Changes to an antibody Fv against 4-oxalocrotonate tautomerase

The target is 4-oxalocrotonate tautomerase from the Telluria group: MPILNVTLSSALDVAQSTRIAATLTRLTKQLLLKDETLTSVAISHVAPAHWFIGATALAQLEKTTFLLNILVTDETNTASQKAAYIAAVFAAMAEELGDLHEVSYIHIHDARAAAWGYGGLTQQYRAVRKTLG

The starting Fv, with heavy chain (HC) and light chain (LC) each numbered sequentially: VH: EVQLVESGAEVKKPGSSVKVSCKASGGFSRFSAISWVRQAPGQGLEWMGGIFLIAGIPNYAQKFQGRVTITADRSTSTVYMELSGLRSEDTAVYYCARRNLISSKRYGDLWGRGTLVTVSS VL: QSVLTQPPSASGTPGQRVTISCSGSSSNMEYNFVYWYQQLPGTAPKLLIYRNDKRPSGVPDRFSGSKSGTSASLAISGLRSEDEADYYCATLDFANMEWVFGGGTKLTVL

This is the structural model for those sequences.
Amino acid sequence: MPILNVTLSSALDVAQSTRIAATLTRLTKQLLLKDETLTSVAISHVAPAHWFIGATALAQLEKTTFLLNILVTDETNTASQKAAYIAAVFAAMAEELGDLHEVSYIHIHDARAAAWGYGGLTQQYRAVRKTLG
Amino acid sequence: EVQLVESGAEVKKPGSSVKVSCKASGGFSRFSAISWVRQAPGQGLEWMGGIFLIAGIPNYAQKFQGRVTITADRSTSTVYMELSGLRSEDTAVYYCARRNLISSKRYGDLWGRGTLVTVSS
Amino acid sequence: QSVLTQPPSASGTPGQRVTISCSGSSSNMEYNFVYWYQQLPGTAPKLLIYRNDKRPSGVPDRFSGSKSGTSASLAISGLRSEDEADYYCATLDFANMEWVFGGGTKLTVL
Repeated sequence: MPILNVTLSSALDVAQSTRIAATLTRLTKQLLLKDETLTSVAISHVAPAHWFIGATALAQLEKTTFLLNILVTDETNTASQKAAYIAAVFAAMAEELGDLHEVSYIHIHDARAAAWGYGGLTQQYRAVRKTLG
Repeated sequence: EVQLVESGAEVKKPGSSVKVSCKASGGFSRFSAISWVRQAPGQGLEWMGGIFLIAGIPNYAQKFQGRVTITADRSTSTVYMELSGLRSEDTAVYYCARRNLISSKRYGDLWGRGTLVTVSS
Repeated sequence: QSVLTQPPSASGTPGQRVTISCSGSSSNMEYNFVYWYQQLPGTAPKLLIYRNDKRPSGVPDRFSGSKSGTSASLAISGLRSEDEADYYCATLDFANMEWVFGGGTKLTVL
């Protein structure tokens, strides 16, 4: 169910993308308790010359960075689960990317159940359907 | 100037447990990743497990799942490895190693001197 | 049994180039990074090569790593007597954060 949009400072590589997708899917299941078969990971690239931290181009910093935007249904995860997820994803991405800049963001967006869905149905509809049997 | 200090050598009986400590003299950064690696006499290196201090979540090698427990005490900058159900084949030198997750250059891992654990009846 | 296969020994003379191989499978090596460690007699291991072919600060450029498919190599050029040590390859399974070491290669400098 969660949507994961990952932006990397490294040029895209299929082997790396495969490892990142597998790692993020497993952590999302283990720490946020989400169904791995419904976890969607899309990976994109922004060149280091066009990515800035503290107004300095990443190309000049000799660091890697990433941005994770993950969308989950509101009220389905606790603050404690989110904190553990952010820490674990940061550690895993540090190992994958190497020379990781500390200013690498993970944003967990709590979405209203009526405002998103898959298969043409809202998450609100899916939640109500479960209670109706 | 960080040094990893491991606890002293131990002699244990089969069936017992051992708990080895690893302490950073200048403290561990929250970005530290700590690994435990053992080496039996005349044998190769064997990874047992590790912990990311920022997450506080240990990872264990499948071979040691259920026997090994890795914990951290941030107040004392100490990481522990406990191995239960000891057998003679667990006789080895036990190393702790630290790497920094956000280093600007990947410097070599910092390693303790190793702790000899001897399991004998 | 070790999942990564290394020759148990290698030898060379000072000034020569020696290579140490590390073989794995499609499941444990093809898409994972390879790391190399040096262990001098009586000491803890030291990282020589990370992420297939990169050297940590302080490691001389006469040490080099390479990887192709399920095979990796450590090359040592300009061999010196102080290079006599055990050498281990390792891989990291990022999904589980599990490390696997090869069986090790004892390098003798003649």

Every structure and binding effect described here is predicted by computation, not measured.

The first step changes HC Ile102 to His in CDR-H3, and predicted affinity falls. The isoleucine packs against target Phe90 and hydrogen bonds with target Lys63. Histidine trades these for a backbone hydrogen bond to target Asp99, while HC Lys105 loses its own bond to that residue. Giving up hydrophobic contact with the phenyl ring is the likely cost. The starting design remains the current lead.

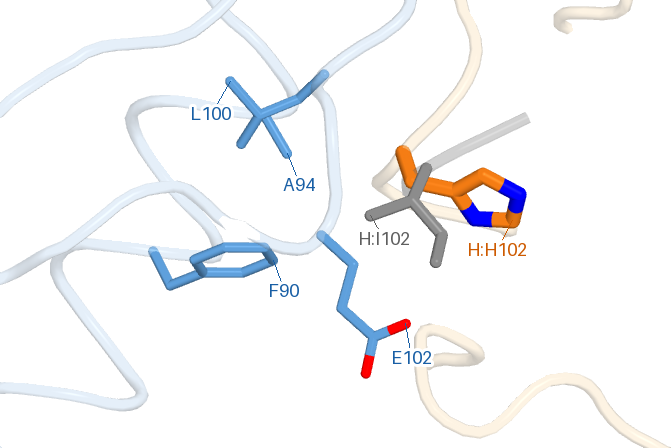
HC Ile102 to His near target Phe90, Leu100 and Glu102, with the old side chain gray, the new one orange and target residues blue. Only one of the repeated predictions is pictured each time, with dashes for its possible hydrogen bonds; the text counts only contacts that most of the models share.

Next come HC Phe31 to Tyr, HC Ile102 to Leu and LC Tyr31 to His, and the variant is predicted to bind more tightly. In CDR-H1, HC Tyr31 still lies against target Phe90 and Glu102 and adds a hydrogen bond to the glutamate, although HC Arg30 loses its salt bridge there. HC Leu102 gives up the bond to target Lys63 but spreads across target Phe90, Leu100 and Glu102. In CDR-L1, LC His31 only grazes target Arg19, where tyrosine made a hydrogen bond. Fuller coverage around target Phe90 may explain the gain, though no change is isolated. All three enter the current lead.

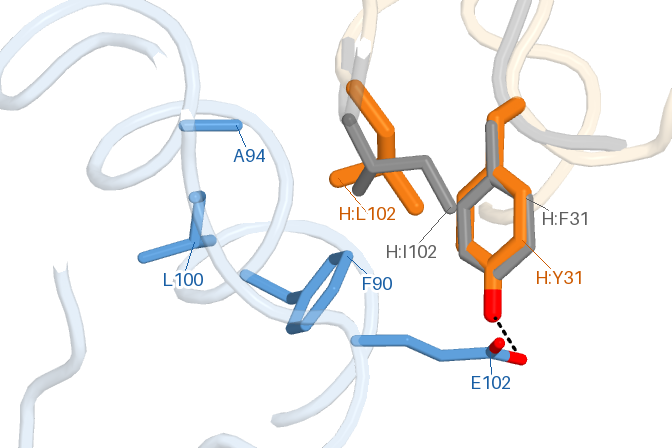
HC Ile102 to Leu and HC Phe31 to Tyr, with target Phe90, Leu100 and Glu102.

Combining HC Tyr31 to Trp, LC Arg51 to Asn and LC Phe94 to Lys is expected to hurt binding. Tryptophan keeps the packing but lacks the hydrogen bond to target Glu102. In CDR-L2, LC Asn51 drops the arginine's bonds to the backbone of target Glu95 and Glu96. In CDR-L3, LC Lys94 bonds to the backbone of target Glu96 but brings positive charge close to target Arg19. The pose shifts, and new bonds from CDR-H3 apparently do not compensate.

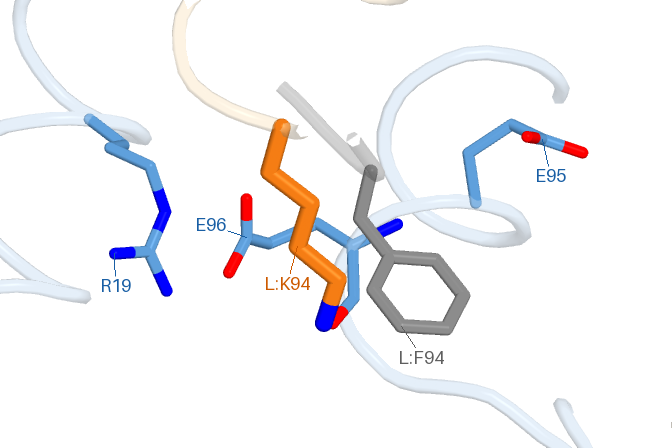
LC Phe94 to Lys near target Arg19, Glu95 and Glu96, with the old binder laid onto the new pose.

On its own, HC Arg99 to Asn in CDR-H3 is predicted to diminish binding. Arginine forms a salt bridge with the helical target residue Glu95, whereas the short, neutral asparagine makes no lasting contact. HC Arg30 regains its bridge to target Glu102 and HC Phe52 picks up target Ala87, yet the net loss suggests that the charge pair at HC position 99 matters.

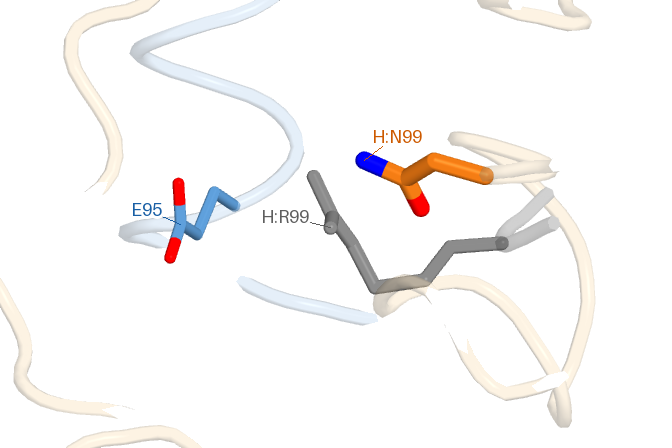
HC Arg99 to Asn beside target Glu95.

With HC Tyr31 to Phe, HC Ala55 to Ser and HC Arg99 to Phe, predicted affinity falls sharply. No reliable pose emerges, so the new contacts are unknown. Chemically, the changes remove the hydroxyl that bonds to target Glu102, make CDR-H2 more polar where it rests on target Ala87, and take a positive partner from target Glu95. The last fits the previous step, but the blame cannot be divided.

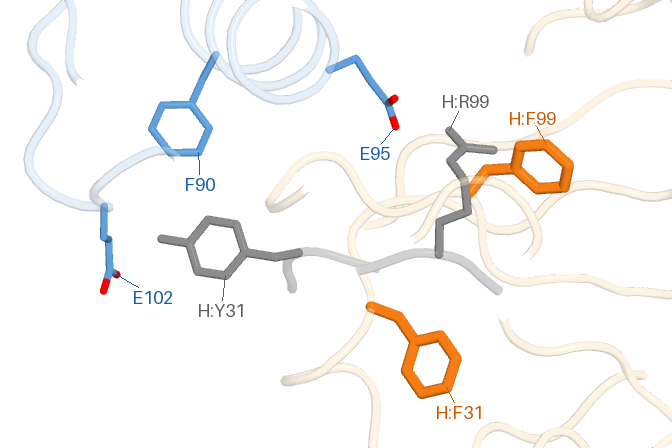
HC Tyr31 to Phe and HC Arg99 to Phe near target Phe90, Glu95 and Glu102, with the variant laid onto the earlier pose.

A step within CDR-H3 changes HC Arg99 to Lys, HC Ser103 to His and HC Ser104 to Tyr, giving a variant predicted to bind more weakly. Lysine preserves the salt bridge with target Glu95. The serines only brush the target, around Asp99 and Lys63, and their larger replacements add nothing firm. Arginine's geometry may suit the site better, or the extra bulk may disturb the loop; the contacts do not settle it.

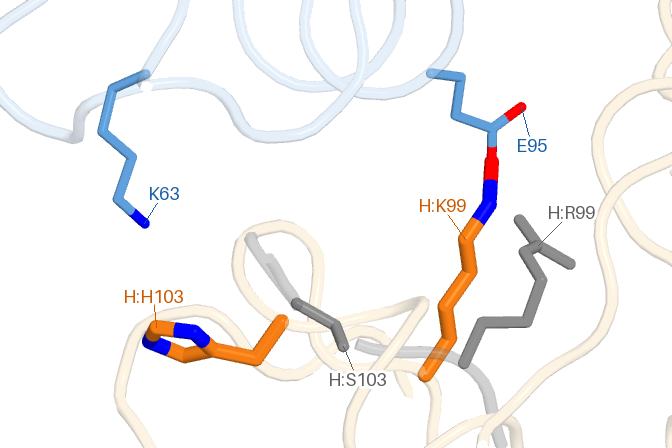
HC Arg99 to Lys and HC Ser103 to His, with target Lys63 and Glu95.

Changing HC Ser103 to Asn, HC Arg106 to His and LC Asn96 to Gln leaves predicted affinity about level. HC His106 loses the arginine's salt bridge with target Glu95, HC Asn103 makes no stable contact, and LC Gln96 merely skims target Arg26. New contacts elsewhere, including hydrogen bonds to target Arg19 and Thr23, may offset the loss, or this bridge may matter less than the one from HC Arg99. The current lead is unchanged.

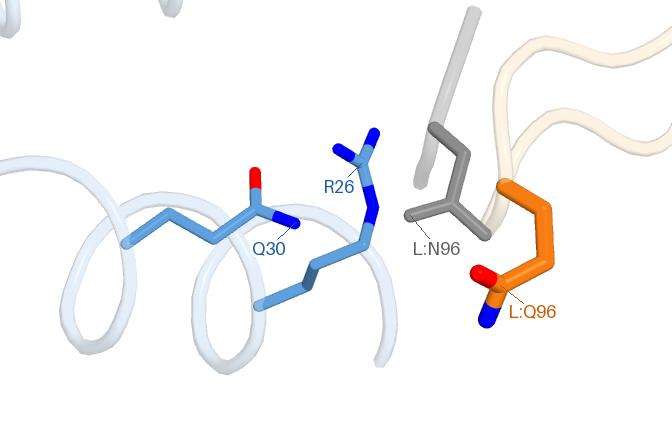
LC Asn96 to Gln near target Arg26 and Gln30.

Together, HC Ala55 to Pro, LC Asn32 to Thr and LC Phe94 to Tyr are predicted to diminish binding greatly. Proline loses the alanine's contact with target Ala87 and could distort CDR-H2. Neither residue at LC position 32 holds on to the target. The ring at LC position 94 moves from target Arg19, Glu95 and Glu96 to target Ala91, Ala92 and Glu95. This step alone cannot show which change is responsible.

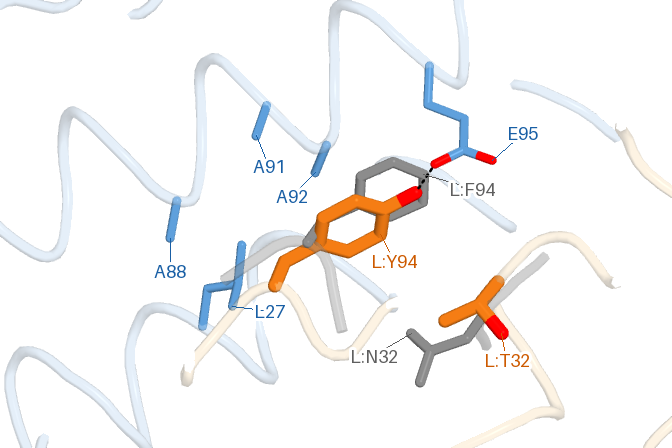
LC Phe94 to Tyr and LC Asn32 to Thr near target Ala91, Ala92 and Glu95, with the old binder laid onto the new pose.

HC Leu101 to Tyr, a single change in CDR-H3, is expected to hurt binding. Leucine sits on target Ala91 and Glu95, while tyrosine keeps the first and exchanges the second for target Ala94. A long, rigid ring probably fits this stretch of helix less well than a flexible aliphatic side chain.

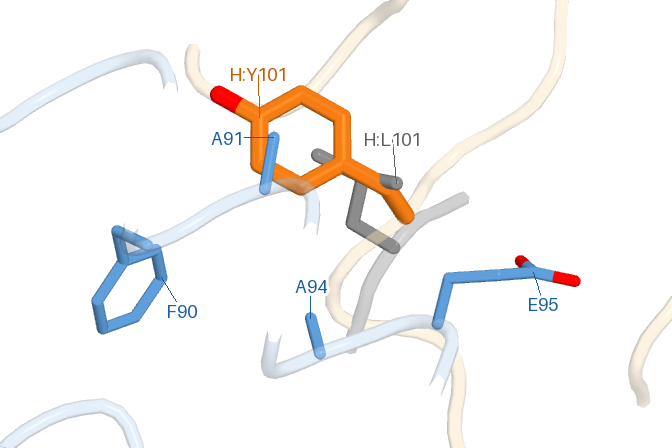
HC Leu101 to Tyr, with target Phe90, Ala91, Ala94 and Glu95.

After HC Tyr31 to Leu, HC Ser104 to Gly and LC Phe94 to Glu, the design is predicted to bind far more weakly. Its placement on the target is too uncertain to read contacts from. Both aromatic rings that lay on the target are gone, and glycine may loosen CDR-H3. LC Glu94 would also sit near target Glu95 and Glu96, where repulsion is plausible.

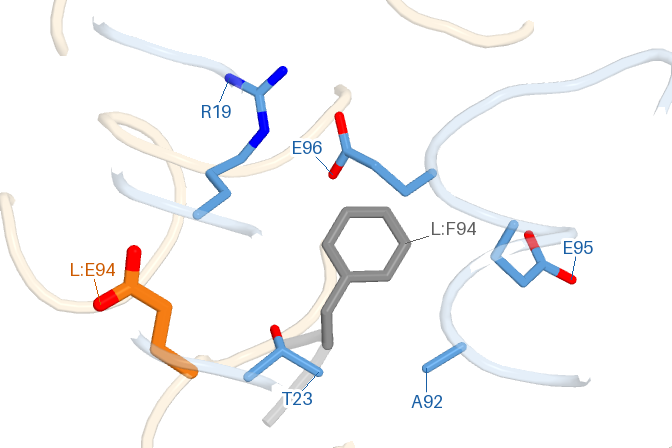
LC Phe94 to Glu near target Arg19, Glu95 and Glu96, with the variant laid onto the earlier pose.

The combination of HC Pro58 to Thr, LC Asp93 to Glu and LC Phe94 to Tyr is predicted to boost binding. LC Tyr94 again settles on target Ala91, Ala92 and Glu95, so it is unlikely to have caused the earlier large loss by itself. LC Glu93 just reaches the oppositely charged target Arg26, which also gains a hydrogen bond from LC Asn32. HC position 58, in CDR-H2, stays off the target. HC Phe52 moves from target Ala91 to Ala87, and HC Arg30 again pairs with target Glu102. The gain belongs to the set, which is carried into the current lead.

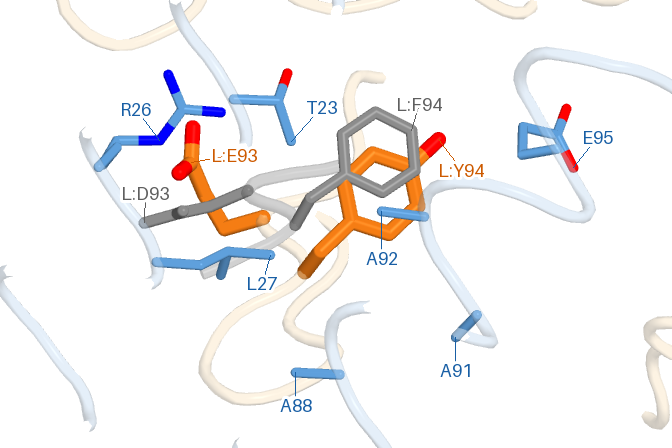
LC Phe94 to Tyr and LC Asp93 to Glu near target Arg26, Ala91, Ala92 and Glu95, with the old binder laid onto the new pose.

When HC Tyr31 to Pro, HC Leu101 to Val and LC Tyr94 to Phe are made together, predicted affinity falls steeply. HC Pro31 and LC Phe94 touch the same target residues as their predecessors, but the shorter HC Val101 no longer packs against target Ala91. HC Arg30 loses its salt bridge, and HC Leu102 comes away from target Leu100 and Glu102. The heavy chain's hold on that loop seems to loosen, despite new contacts elsewhere.

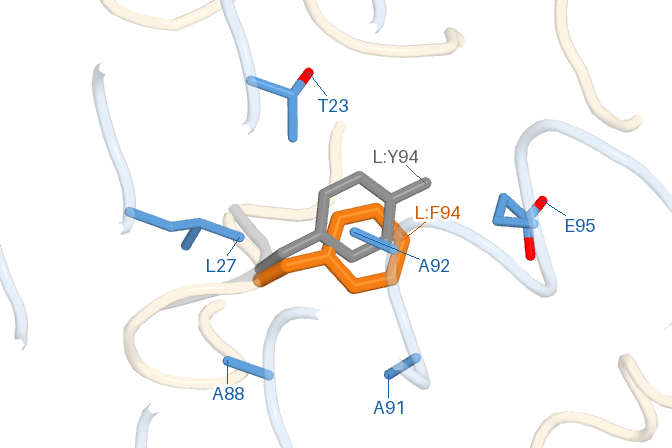
LC Tyr94 to Phe, with target Leu27, Ala91, Ala92 and Glu95.

HC Ile57 to Thr in CDR-H2 is predicted to diminish binding. Isoleucine rests on target Ala84, a contact the smaller, more polar threonine does not keep. LC Tyr94 also loses target Ala91, and LC Ala95 loses target Leu31. This small hydrophobic contact may therefore help seat the whole Fv.

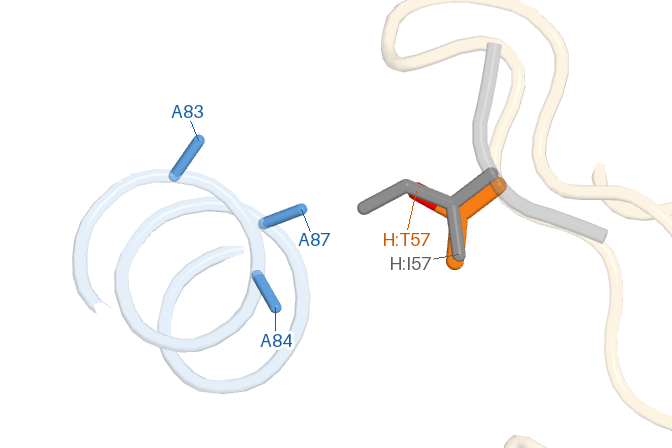
HC Ile57 to Thr beside target Ala83, Ala84 and Ala87.

A variant with HC Ile57 to Tyr, LC Tyr94 to Gly and LC Met97 to Pro is predicted to bind much more weakly. In CDR-L3, glycine gives up all the tyrosine's packing, and proline loses the methionine's contact with target Ala91. The pose shifts, with HC Tyr57 leaving target Ala84 to meet target Arg26 and Leu27, and the HC Arg30 salt bridge breaks. Stripping CDR-L3 of its large side chains plausibly unseats the binder.

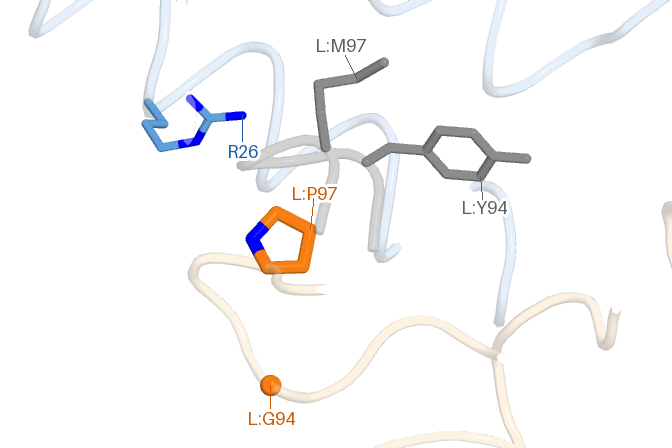
LC Tyr94 to Gly and LC Met97 to Pro near target Arg26, with the old binder laid onto the new pose.

HC Asn100 to Asp makes no appreciable difference to predicted binding. Although this CDR-H3 position lies between two interface residues, neither side chain engages the target, which may be why the added charge is tolerated. The change is not kept.

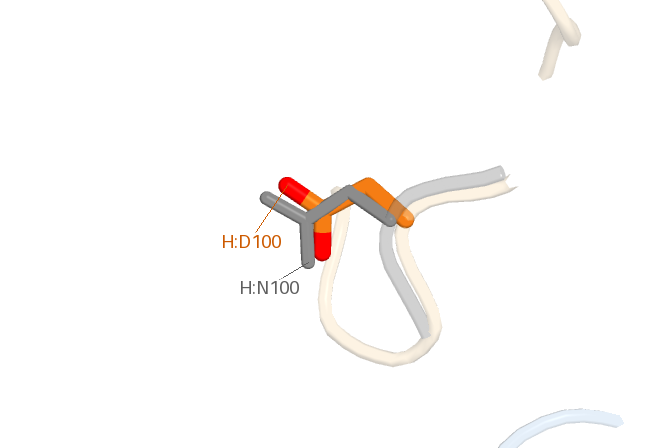
HC Asn100 to Asp, with no target residue close enough to draw.

With HC Ala33 to Ile in CDR-H1, predicted affinity rises. Neither residue makes a sustained contact with the target, but HC Leu101 now also packs against target Ala94. The larger side chain may support CDR-H3 from within the antibody, an indirect effect that the contacts only suggest. This variant becomes the current lead.

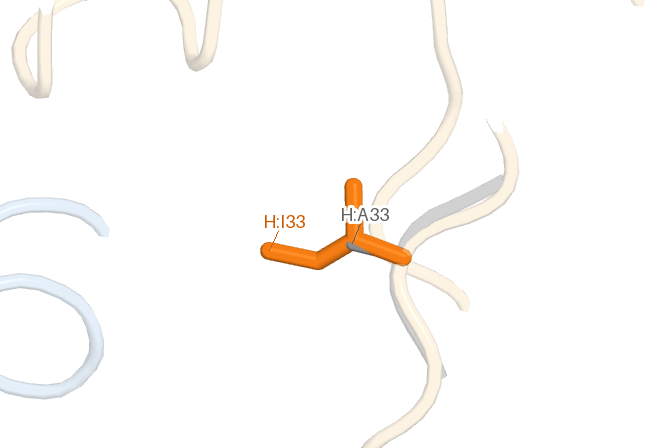
HC Ala33 to Ile, with no target residue near enough to show.

HC Ser104 to Ala in CDR-H3 leaves predicted binding essentially unchanged. Both side chains only graze target Asp99, so the hydroxyl appears to contribute little. The current lead keeps its serine.

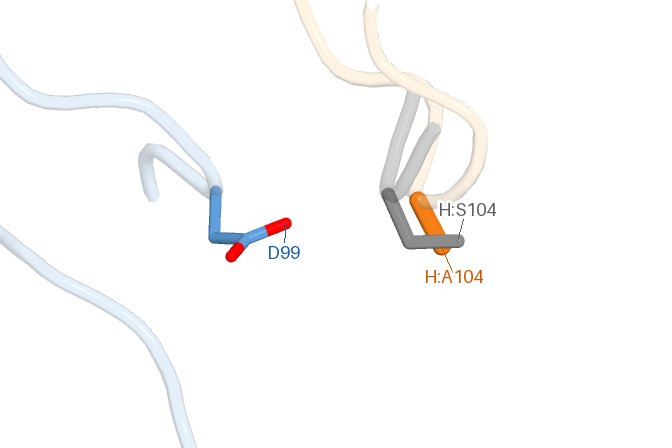
HC Ser104 to Ala near target Asp99.

The best design overall carries HC Phe31 to Tyr, HC Ala33 to Ile, HC Pro58 to Thr, HC Ile102 to Leu, LC Tyr31 to His, LC Asp93 to Glu and LC Phe94 to Tyr. It is predicted to bind far more tightly than the starting design, with a confidently modelled interface.

Its sequence is: VH: EVQLVESGAEVKKPGSSVKVSCKASGGFSRYSIISWVRQAPGQGLEWMGGIFLIAGITNYAQKFQGRVTITADRSTSTVYMELSGLRSEDTAVYYCARRNLLSSKRYGDLWGRGTLVTVSS VL: QSVLTQPPSASGTPGQRVTISCSGSSSNMEHNFVYWYQQLPGTAPKLLIYRNDKRPSGVPDRFSGSKSGTSASLAISGLRSEDEADYYCATLEYANMEWVFGGGTKLTVL

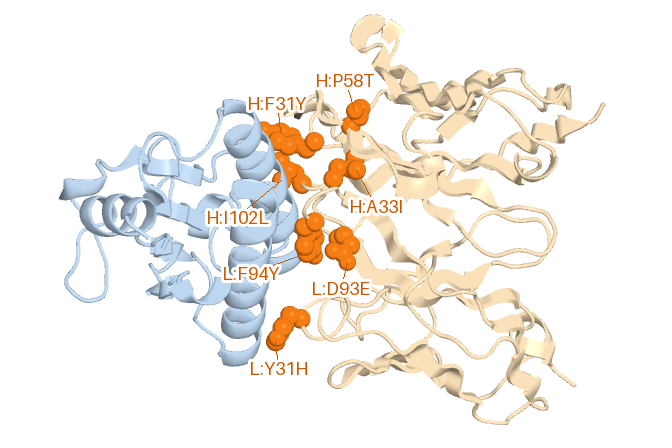
The whole final complex, with the target pale blue, the binder pale orange and side chains that differ from the start as orange spheres.

The predictions favor a binder that covers the target's alanine-rich helix with nonpolar side chains and meets the nearby glutamates with positive charge. On the heavy chain, that means an aromatic at position 31 and an aliphatic residue at 102 over target Phe90, with HC Leu101 on target Ala91 and Ala94, HC Phe52 on target Ala87, and isoleucine retained at HC position 57. HC Arg99 pairs with target Glu95, and HC Arg30 with target Glu102, although that second bridge comes and goes. Isoleucine at HC position 33 appears to help indirectly.

On the light chain, the predictions favor an aromatic at position 94, where tyrosine ends up against target Leu27, Ala92 and Glu95, along with LC Met97 on target Ala91. LC Asn32, LC Tyr35 and LC Arg51 supply hydrogen bonds to target Arg26, Glu95 and the Glu96 backbone, respectively.

The clearest things to avoid, from single changes, are a neutral asparagine at HC position 99, tyrosine at HC position 101, and polar replacements for the hydrophobic residues at HC positions 57 and 102. Charge or glycine at LC position 94 and prolines introduced into contacting loops also accompany predicted losses, though only in combination with other changes. HC positions 100 and 104 tolerate conservative changes, with no predicted gain.